# Nanobody substitutions against an S1C family serine protease

The target was an S1C family serine protease from Alphaproteobacteria, possibly just one domain of it.

Target sequence: ILDDLARGRSPHPARPWLGVFAQEMENHVVVVGISPKGPAARAEIKPGDLILAVDGKPVSDLTEFYAVMWSLGEAGVTVPLKILREGDAFEVEVRSMDRNALLKKRRLN

Starting nanobody, numbered sequentially along the chain: QVQLQESGGGLVQTGGSLRLSCKASGRTFEDLLMAWSRQAPGKQREFVASIASIDDFPYYSGSVKGRFTVSRDNAKETVYLQMNDLKPEDSAVYYCAAGEDDYYFNNISSFDYWGRGTQVTVSS

This is the structural model for those sequences.
């Protein structure tokens, strides 16, 4: 993917959100937390998982991870992930959502 | 545009406790990732803790995990840092920070807004 994506200033109306809190560790993207009501929780992604690839494209840092994910489309797009968990690699499809819609819903309560 | 004002710093003995506050204004507080960092003399600014806008997910640096607690009160537009079991190594200027999203919740170069800081000094 060579499209120019600006952090926080995407040309798309709403960015995909998975409910994953991830960090970089030695050229790996590691899940450190999961929003309990978010898409990743429903897809049974867990803290400690490594995200090896997005849509078949290997990722080694957060910039690549978010750039590839956001290039797939708007919020609601399905994001295929390759996960490494305790030595086992597997694929999971995560239906993304709009973070801002979740924030607006919270305010109405 | 978000304005951040820290308070609650001071002098405390080793093993003591201190609670920092940071009042935010200028846009919807509950939509912001809120964070704390610190800078000791002669050292680089380092991440301390953050609390996400969604689900209030807290995250801590390894050096403070288990001793510090971050929390937020959306009605008061305030984030807090409860610091327990303080050590001389915790002495620093503590800065409140905020980000417009929570994708980069522990990367200080990604935070959009910064306070002016409050000094914490832990005596031996």
């Amino acid at each position: 993917i060579l499209d120019d994506l600006a952090r926080g200033r995407s040309p798309h109306p709403a960015r995909p959100w998975l409910g994953v809190f991830a960090q970089e560790m030695e050229n790996h993207v590691v899940v450190v937390g999961i929003s309990p009501k978010g898409p990743a929780a429903r897809a049974e992604i867990k803290p400690g998982d490594l995200i090896l690839a997005v849509d078949g494209k290997p990722v080694s840092d957060l910039t690549e991870f978010y750039a590839v994910m956001w290039s797939l489309g708007e919020a609601g797009v399905t994001v295929p992930l390759k996960i490494l968990r305790e030595g086992d690699a597997f694929e999971v499809e995560v239906r993304s959502m709009d973070r801002n819609a979740l924030l607006k819903k919270r305010r109405l309560n | 545009q978000v304005q951040l004002q820290e308070s609650g710093g001071g002098l405390v003995q080793t093993g003591g406790s201190l609670r920092l506050s940071c009042k935010a204004s200028g846009r919807t507080f509950e939509d912001l990732l809120m964070a704390w960092s610190r800078q000791a003399p002669g050292k680089q600014r380092e991440f301390v803790a953050s609390i996400a806008s969604i689900d209030d997910f807290p995250y801590y640096s390894g050096s403070v995990k288990g001793r510090f607690t971050v929390s937020r009160d959306n009605a008061k537009e305030t984030v807090y840092l409860q610091m327990n079991d303080l050590k001389p190594e915790d002495s620093a200027v503590y800065y409140c920070a905020a980000g417009e999203d929570d994708y980069y919740f522990n990367n200080i170069s990604s935070f959009d807004y910064w306070g002016r800081g409050t000094q914490v000094t832990v005596s031996s």

All structures and effects described here were computed from models of the binding interface, and none was measured.

## CDR2 and the target's strands

The first candidate put Phe57Met into the binder, and predicted binding dropped sharply. Phe57, in CDR2, had rested against the target's Phe21 and Gly33, whereas the methionine variant could not be placed reliably on the target. A flexible chain was probably a poor stand-in for the phenyl ring's fit against this strand surface.

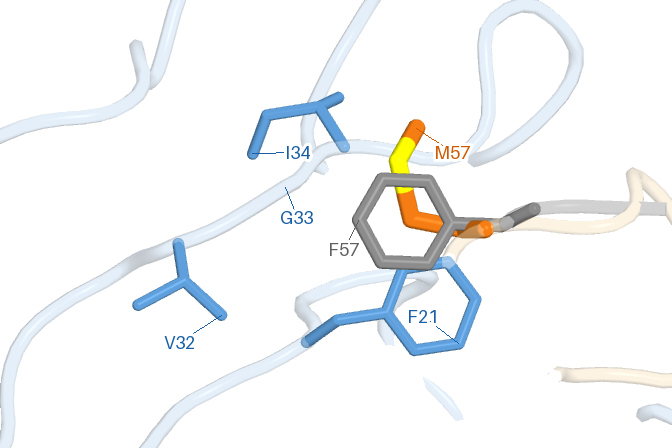
Phe57Met near target Phe21, Val32 and Gly33, with the old side chain in gray, the new one in orange and target residues in blue. The close-ups each come from a single predicted structure, whose polar contacts are dashed; some don't hold up in repeat predictions, and the text doesn't count them.

Once Asp55Gly was in the sequence, predicted affinity was higher. The CDR2 aspartate had hydrogen-bonded to target Ser35 and leaned on Pro36. Glycine only grazed them, while binder Glu100 gained a backbone hydrogen bond to target Arg99. Glycine's flexibility may have let the loop settle better, outweighing the lost bond. This became the baseline.

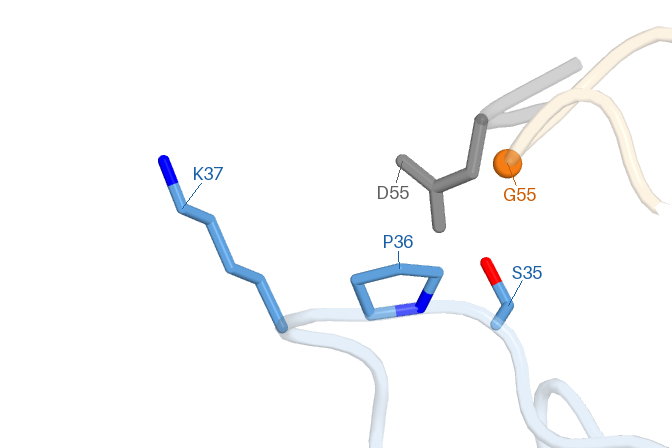
Asp55Gly beside target Ser35, Pro36 and Lys37.

Introducing Phe57Val lowered the modelled affinity. In this baseline, Phe57 spanned target Phe21, Val32 and Gly33, but valine reached only Phe21. Being hydrophobic was apparently not enough without the ring's reach, so Phe57 stayed.

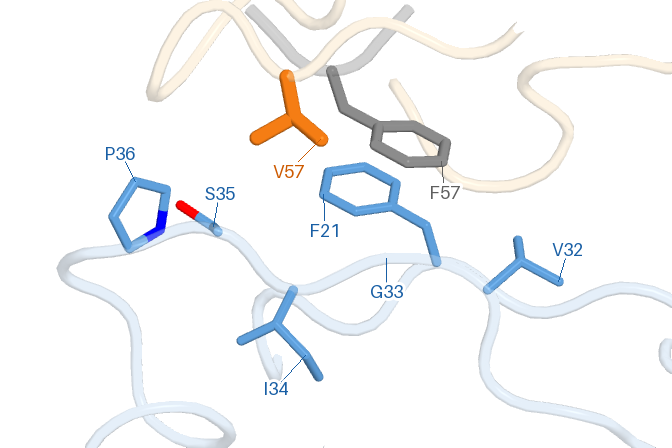
Phe57Val with target Phe21 and the stretch from Val32 to Pro36.

The computed effect of Asn106Ser, in CDR3, was favorable. Asparagine had by now been only brushing target Gln23, and serine formed a hydrogen bond to it. Binder Phe105 also came against Gln23, although binder Tyr59 lost its own bond to that residue. The shorter polar side chain seemed to fit this shared spot better, and it was carried forward.

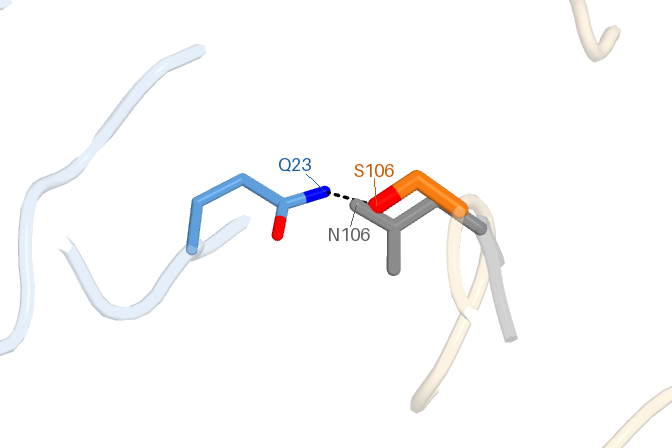
Asn106Ser next to target Gln23.

## Around the target's Arg99 and Phe21

Glu100Tyr came out as probably much looser than the baseline. This CDR3 glutamate had been making only marginal contact with target Arg99, and the variant gave no dependable binding mode. So light a contact did not explain the drop, though losing a negative charge near arginine may have contributed.

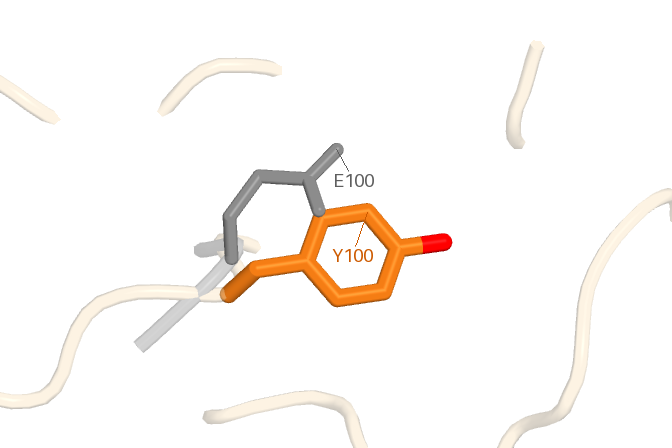
Glu100Tyr laid onto the earlier design's pose, with no target residue close enough to draw.

With Ser53Trp in CDR2, predicted binding went down. Serine had hydrogen-bonded to target Arg99 and made a backbone hydrogen bond to Arg106. Tryptophan instead lay against target Trp17, Leu102 and Leu103. Elsewhere, binder Asp102 gained a hydrogen bond to Trp17, while binder Glu30 lost its backbone bond to Arg106. The added hydrophobic contact apparently did not repay the lost bonds to the arginines.

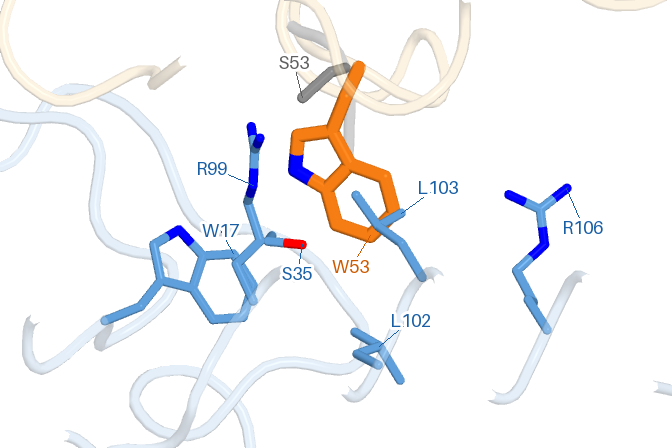
Ser53Trp among target Trp17, Arg99, Leu102, Leu103 and Arg106.

After Phe105Glu, expected affinity was far lower. This CDR3 ring had covered target Phe21, Ala22, Gln23 and Val32, and without it no convincing complex emerged. Burying a carboxylate against a mostly nonpolar patch is costly, which was the likely problem.

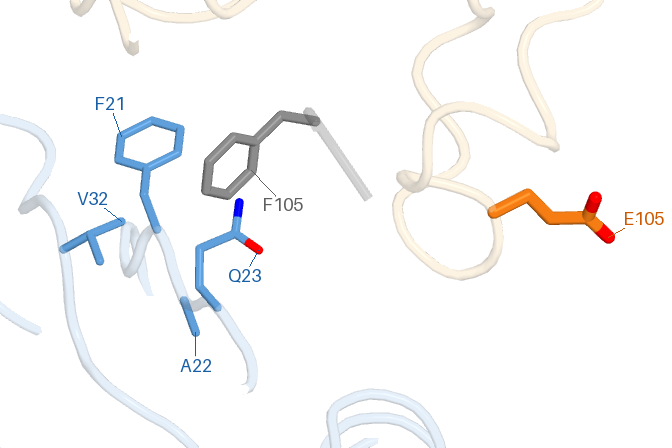
Phe105Glu laid onto the earlier design's pose, near target Phe21, Ala22, Gln23 and Val32.

## The loops facing the target's helices

Introducing Glu30Trp, Asp31Trp and Tyr104Met together greatly lowered predicted affinity. In CDR1, Glu30 had made a backbone hydrogen bond to target Arg106. Asp31 had made one to Arg99, touched Leu103 and formed a salt bridge with Arg107. In CDR3, Tyr104 had sat against target Leu62 and Tyr66. The variant had no reliable pose. Removing acids from an arginine-rich surface was a plausible cause, but no single substitution could be blamed.

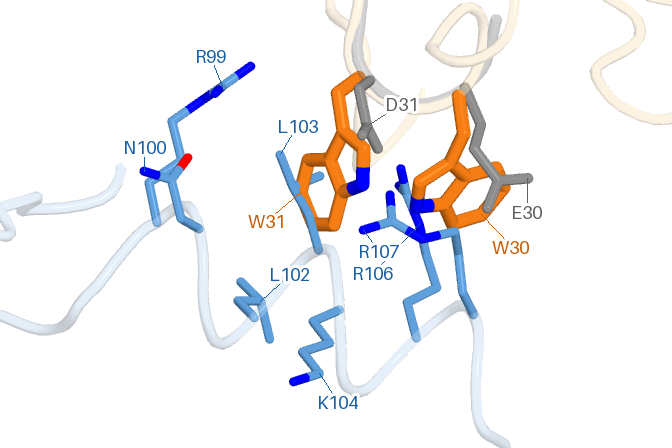
Glu30Trp and Asp31Trp laid onto the earlier design's pose, near target Arg99, Leu103, Arg106 and Arg107.

The combination of Ile54Trp, Tyr104Leu and Ser106Phe was strongly unfavorable for modelled binding. Ile54, in CDR2, had nestled among target Trp17, Arg99, Leu102 and Leu103. Tyr104 had supplied the contact with Leu62 and Tyr66, and Ser106 the hydrogen bond to Gln23. Again the binder's placement was uncertain. Crowding at 54 or 106 and the lost ring at 104 could each have mattered.

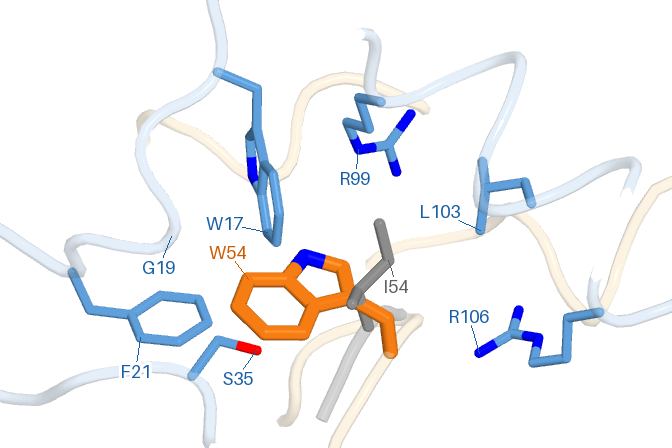
Ile54Trp laid onto the earlier design's pose, near target Trp17, Phe21, Arg99 and Leu103.

## CDR2 beside the target's Phe21

Phe57Tyr was predicted to bind more loosely than the baseline. Tyrosine kept the contacts with target Phe21 and Gly33, but exchanged packing against Val32 for a hydrogen bond to that residue's backbone. Together with the methionine and valine results, this suggested that the site preferred a plain phenyl ring. A new hydrogen bond need not pay for taking a hydroxyl out of water.

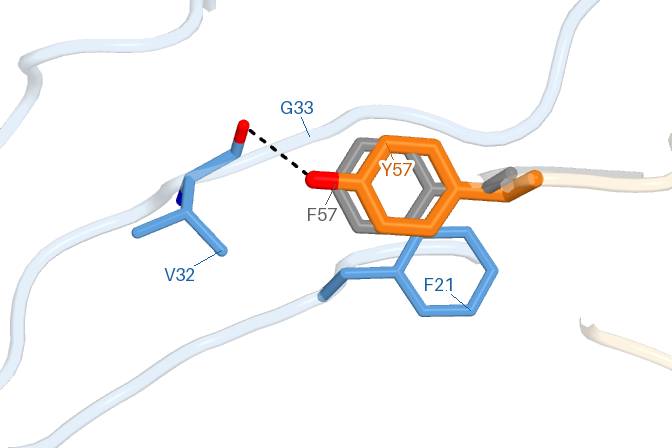
Phe57Tyr against target Phe21, Val32 and Gly33.

Making Ala52Trp sent predicted binding steeply down. Alanine had touched target Phe21, and tryptophan extended that contact to Trp17 and Arg99. However, binder Ser53 lost its hydrogen bond to Arg99, and binder Glu30 lost its backbone bond to Arg106. As at position 53, extra bulk seemed to disturb the polar contacts nearby.

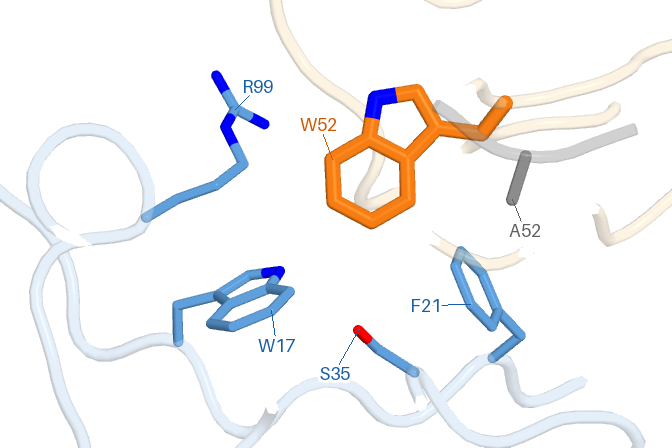
Ala52Trp among target Trp17, Phe21, Ser35 and Arg99.

## CDR3 beside the target's Arg99

Once Asp102Ile was in place, computed affinity was much lower. The binder's aspartate had formed a salt bridge with target Arg99. Isoleucine cannot do that, and the variant found no credible pose, suggesting that this charge pair helped anchor CDR3.

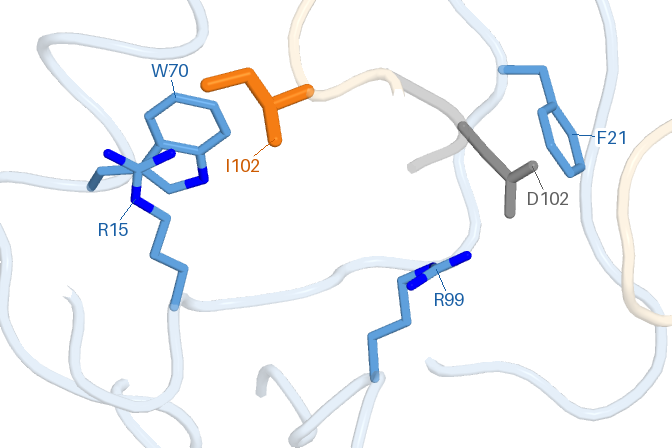
Asp102Ile laid onto the earlier design's pose, near target Arg15, Phe21, Trp70 and Arg99.

Introducing Asp101Lys also cut predicted affinity heavily. Asp101 had only skimmed target Arg99, yet the lysine variant could not be positioned with confidence. Charge acts beyond direct contact, so giving up an acid beside this basic surface probably hurt, perhaps with added repulsion from lysine.

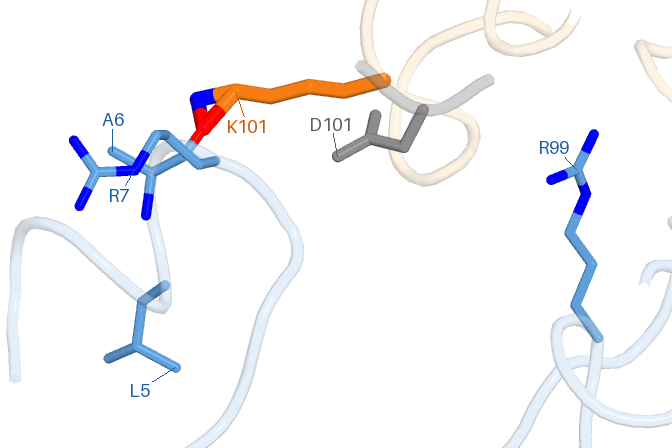
Asp101Lys with target Leu5, Ala6, Arg7 and Arg99.

## Binder residues at and behind the contact surface

The joint effect of Ala52Tyr, Ser53Thr and Ser106Leu was predicted to be very unfavorable. The replaced residues had provided Ala52's contact with target Phe21, Ser53's bonds to Arg99 and Arg106, and Ser106's bond to Gln23. No trustworthy complex resulted. All three side chains grew, and leucine cannot hydrogen-bond through its side chain, but their separate contributions remained unknown.

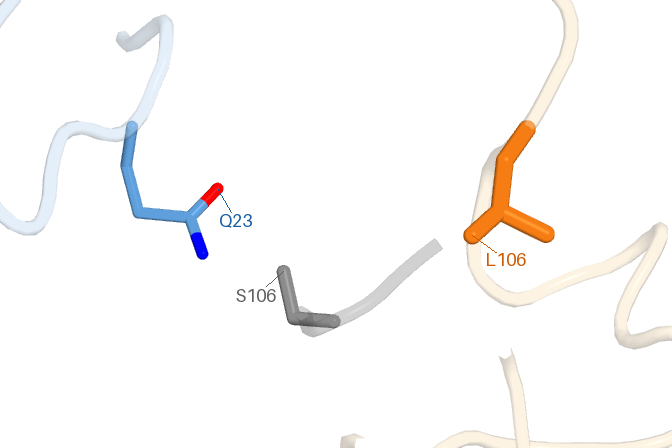
Ser106Leu laid onto the earlier design's pose, beside target Gln23.

Pro58Thr, in CDR2, came out as probably tighter than the baseline. Neither residue kept steady contact with the target, but neighboring Tyr59 regained its hydrogen bond to target Gln23. Releasing proline's backbone constraint may have let the tyrosine line up better. Thr58 joined Gly55 and Ser106 in the baseline.

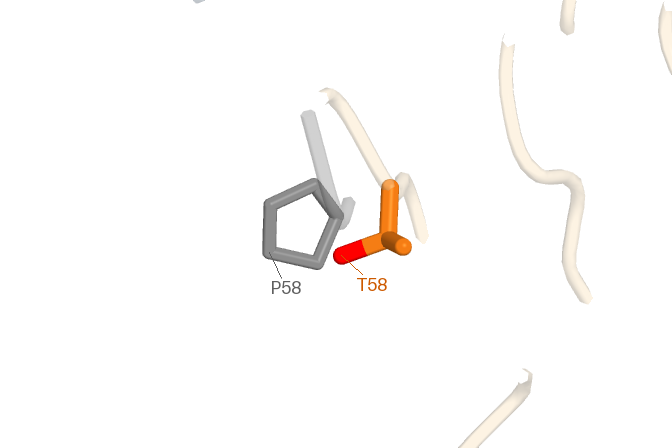
Pro58Thr, with no target residue near enough to be shown.

With Gly99Ala in CDR3, predicted binding stayed about the same. Neither glycine nor alanine touched the target consistently. Binder Asp102 picked up a contact with target Phe21 without a clear benefit, so the baseline kept Gly99.

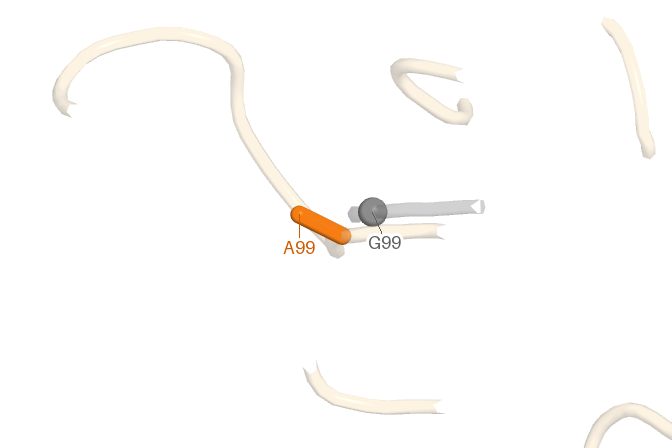
Gly99Ala, with no target residue within drawing range.

After Asp101Phe, modelled affinity was far lower. Aspartate had been lightly touching target Arg9 and Arg99, and phenylalanine grazed only Arg99. Binder Asp102 gained contact with Phe21, but binder Tyr103 lost its backbone hydrogen bond to target Tyr66. Since both a neutral and a positive replacement did badly, the acid itself probably mattered, for charge or for loop shape.

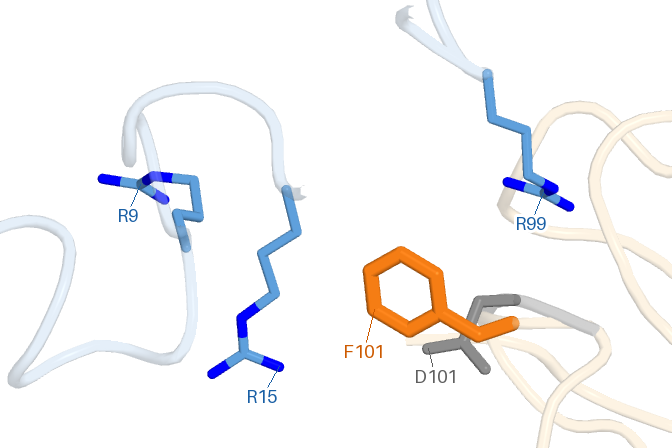
Asp101Phe near target Arg9, Arg15 and Arg99.

Introducing Gly99Ala, Glu100Asp and Phe111Tyr together raised predicted affinity. Glu100 had only brushed target Arg9 and Arg99, whereas Asp100 made a backbone hydrogen bond to Arg99. Positions 99 and 111 had no steady target contact before or after. Binder Asp31 gained a salt bridge with target Arg106, and binder Asp102 gained a hydrogen bond to Trp17 and contact with Phe21. Keeping the charge on a shorter side chain may have helped. Gly99Ala had been neutral alone, but the other substitutions were never isolated, so the credit went to the set, which became the baseline.

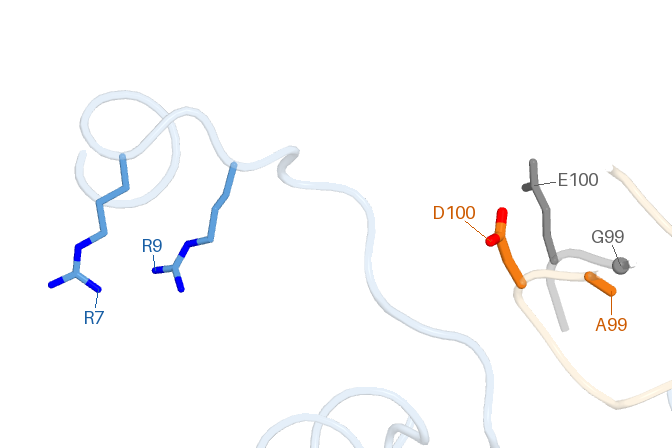
Glu100Asp and Gly99Ala with target Arg7 and Arg9.

The computed effect of Tyr59Pro was strongly unfavorable. Tyrosine had hydrogen-bonded to target Gln23 and lain against both Gln23 and Val32. Proline held none of these contacts, and binder Ser106 lost its bond to Gln23 too. Tyr59 therefore seemed to support the whole arrangement around that glutamine.

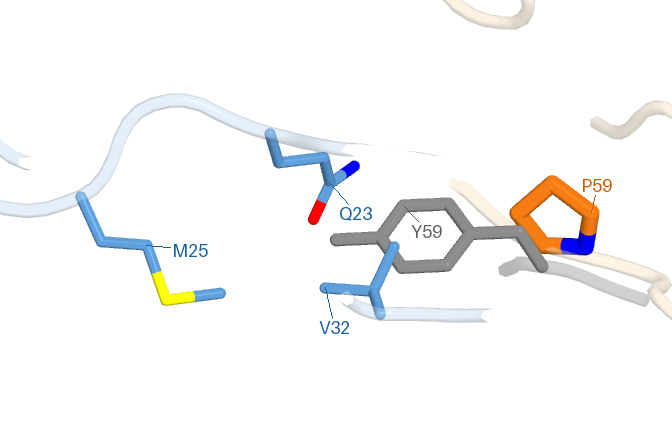
Tyr59Pro near target Gln23, Met25 and Val32.

## What this target wants from a binder

The best design carried Asp55Gly, Pro58Thr, Gly99Ala, Glu100Asp, Asn106Ser and Phe111Tyr. It was predicted to bind far better than the starting nanobody, with a confidently modelled interface.

Final sequence: QVQLQESGGGLVQTGGSLRLSCKASGRTFEDLLMAWSRQAPGKQREFVASIASIGDFTYYSGSVKGRFTVSRDNAKETVYLQMNDLKPEDSAVYYCAAADDDYYFSNISSYDYWGRGTQVTVSS

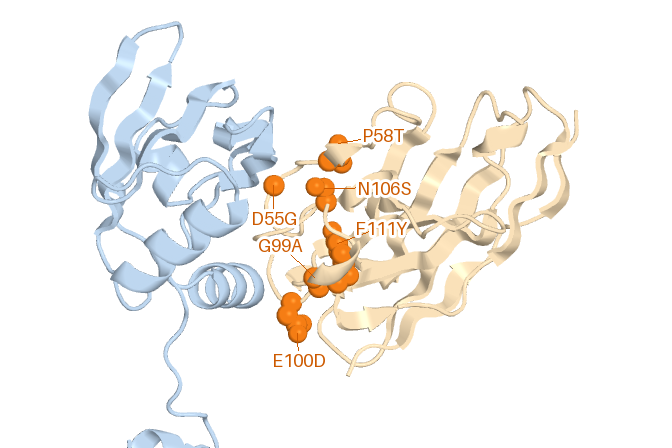
The final complex, with the target in pale blue, the binder in pale orange and side chains that differ from the start as orange spheres.

The predictions favored acidic binder residues facing the target's arginines: Asp102 against Arg99, Asp31 against Arg106 and Arg107, and acids at 100 and 101 even where direct contact was light.

On the target's strands, they favored phenylalanine at binder positions 57 and 105 to cover Phe21 and Val32, with Tyr59 and a small polar Ser106 bonding to Gln23. Binder Ile54 and Tyr103 flanked target Trp17, and Tyr103 and Tyr104 met the helix bearing Tyr66. Those three were never changed alone, so their support came mainly from modelled contacts.

In CDR2, the models preferred small residues at 52 and 53, glycine at 55 and threonine over proline at 58. They disfavored removing the acids, replacing the rings at 57, 59 or 105, and adding bulk that gained packing at the expense of hydrogen bonds to the target's Arg99 and Arg106.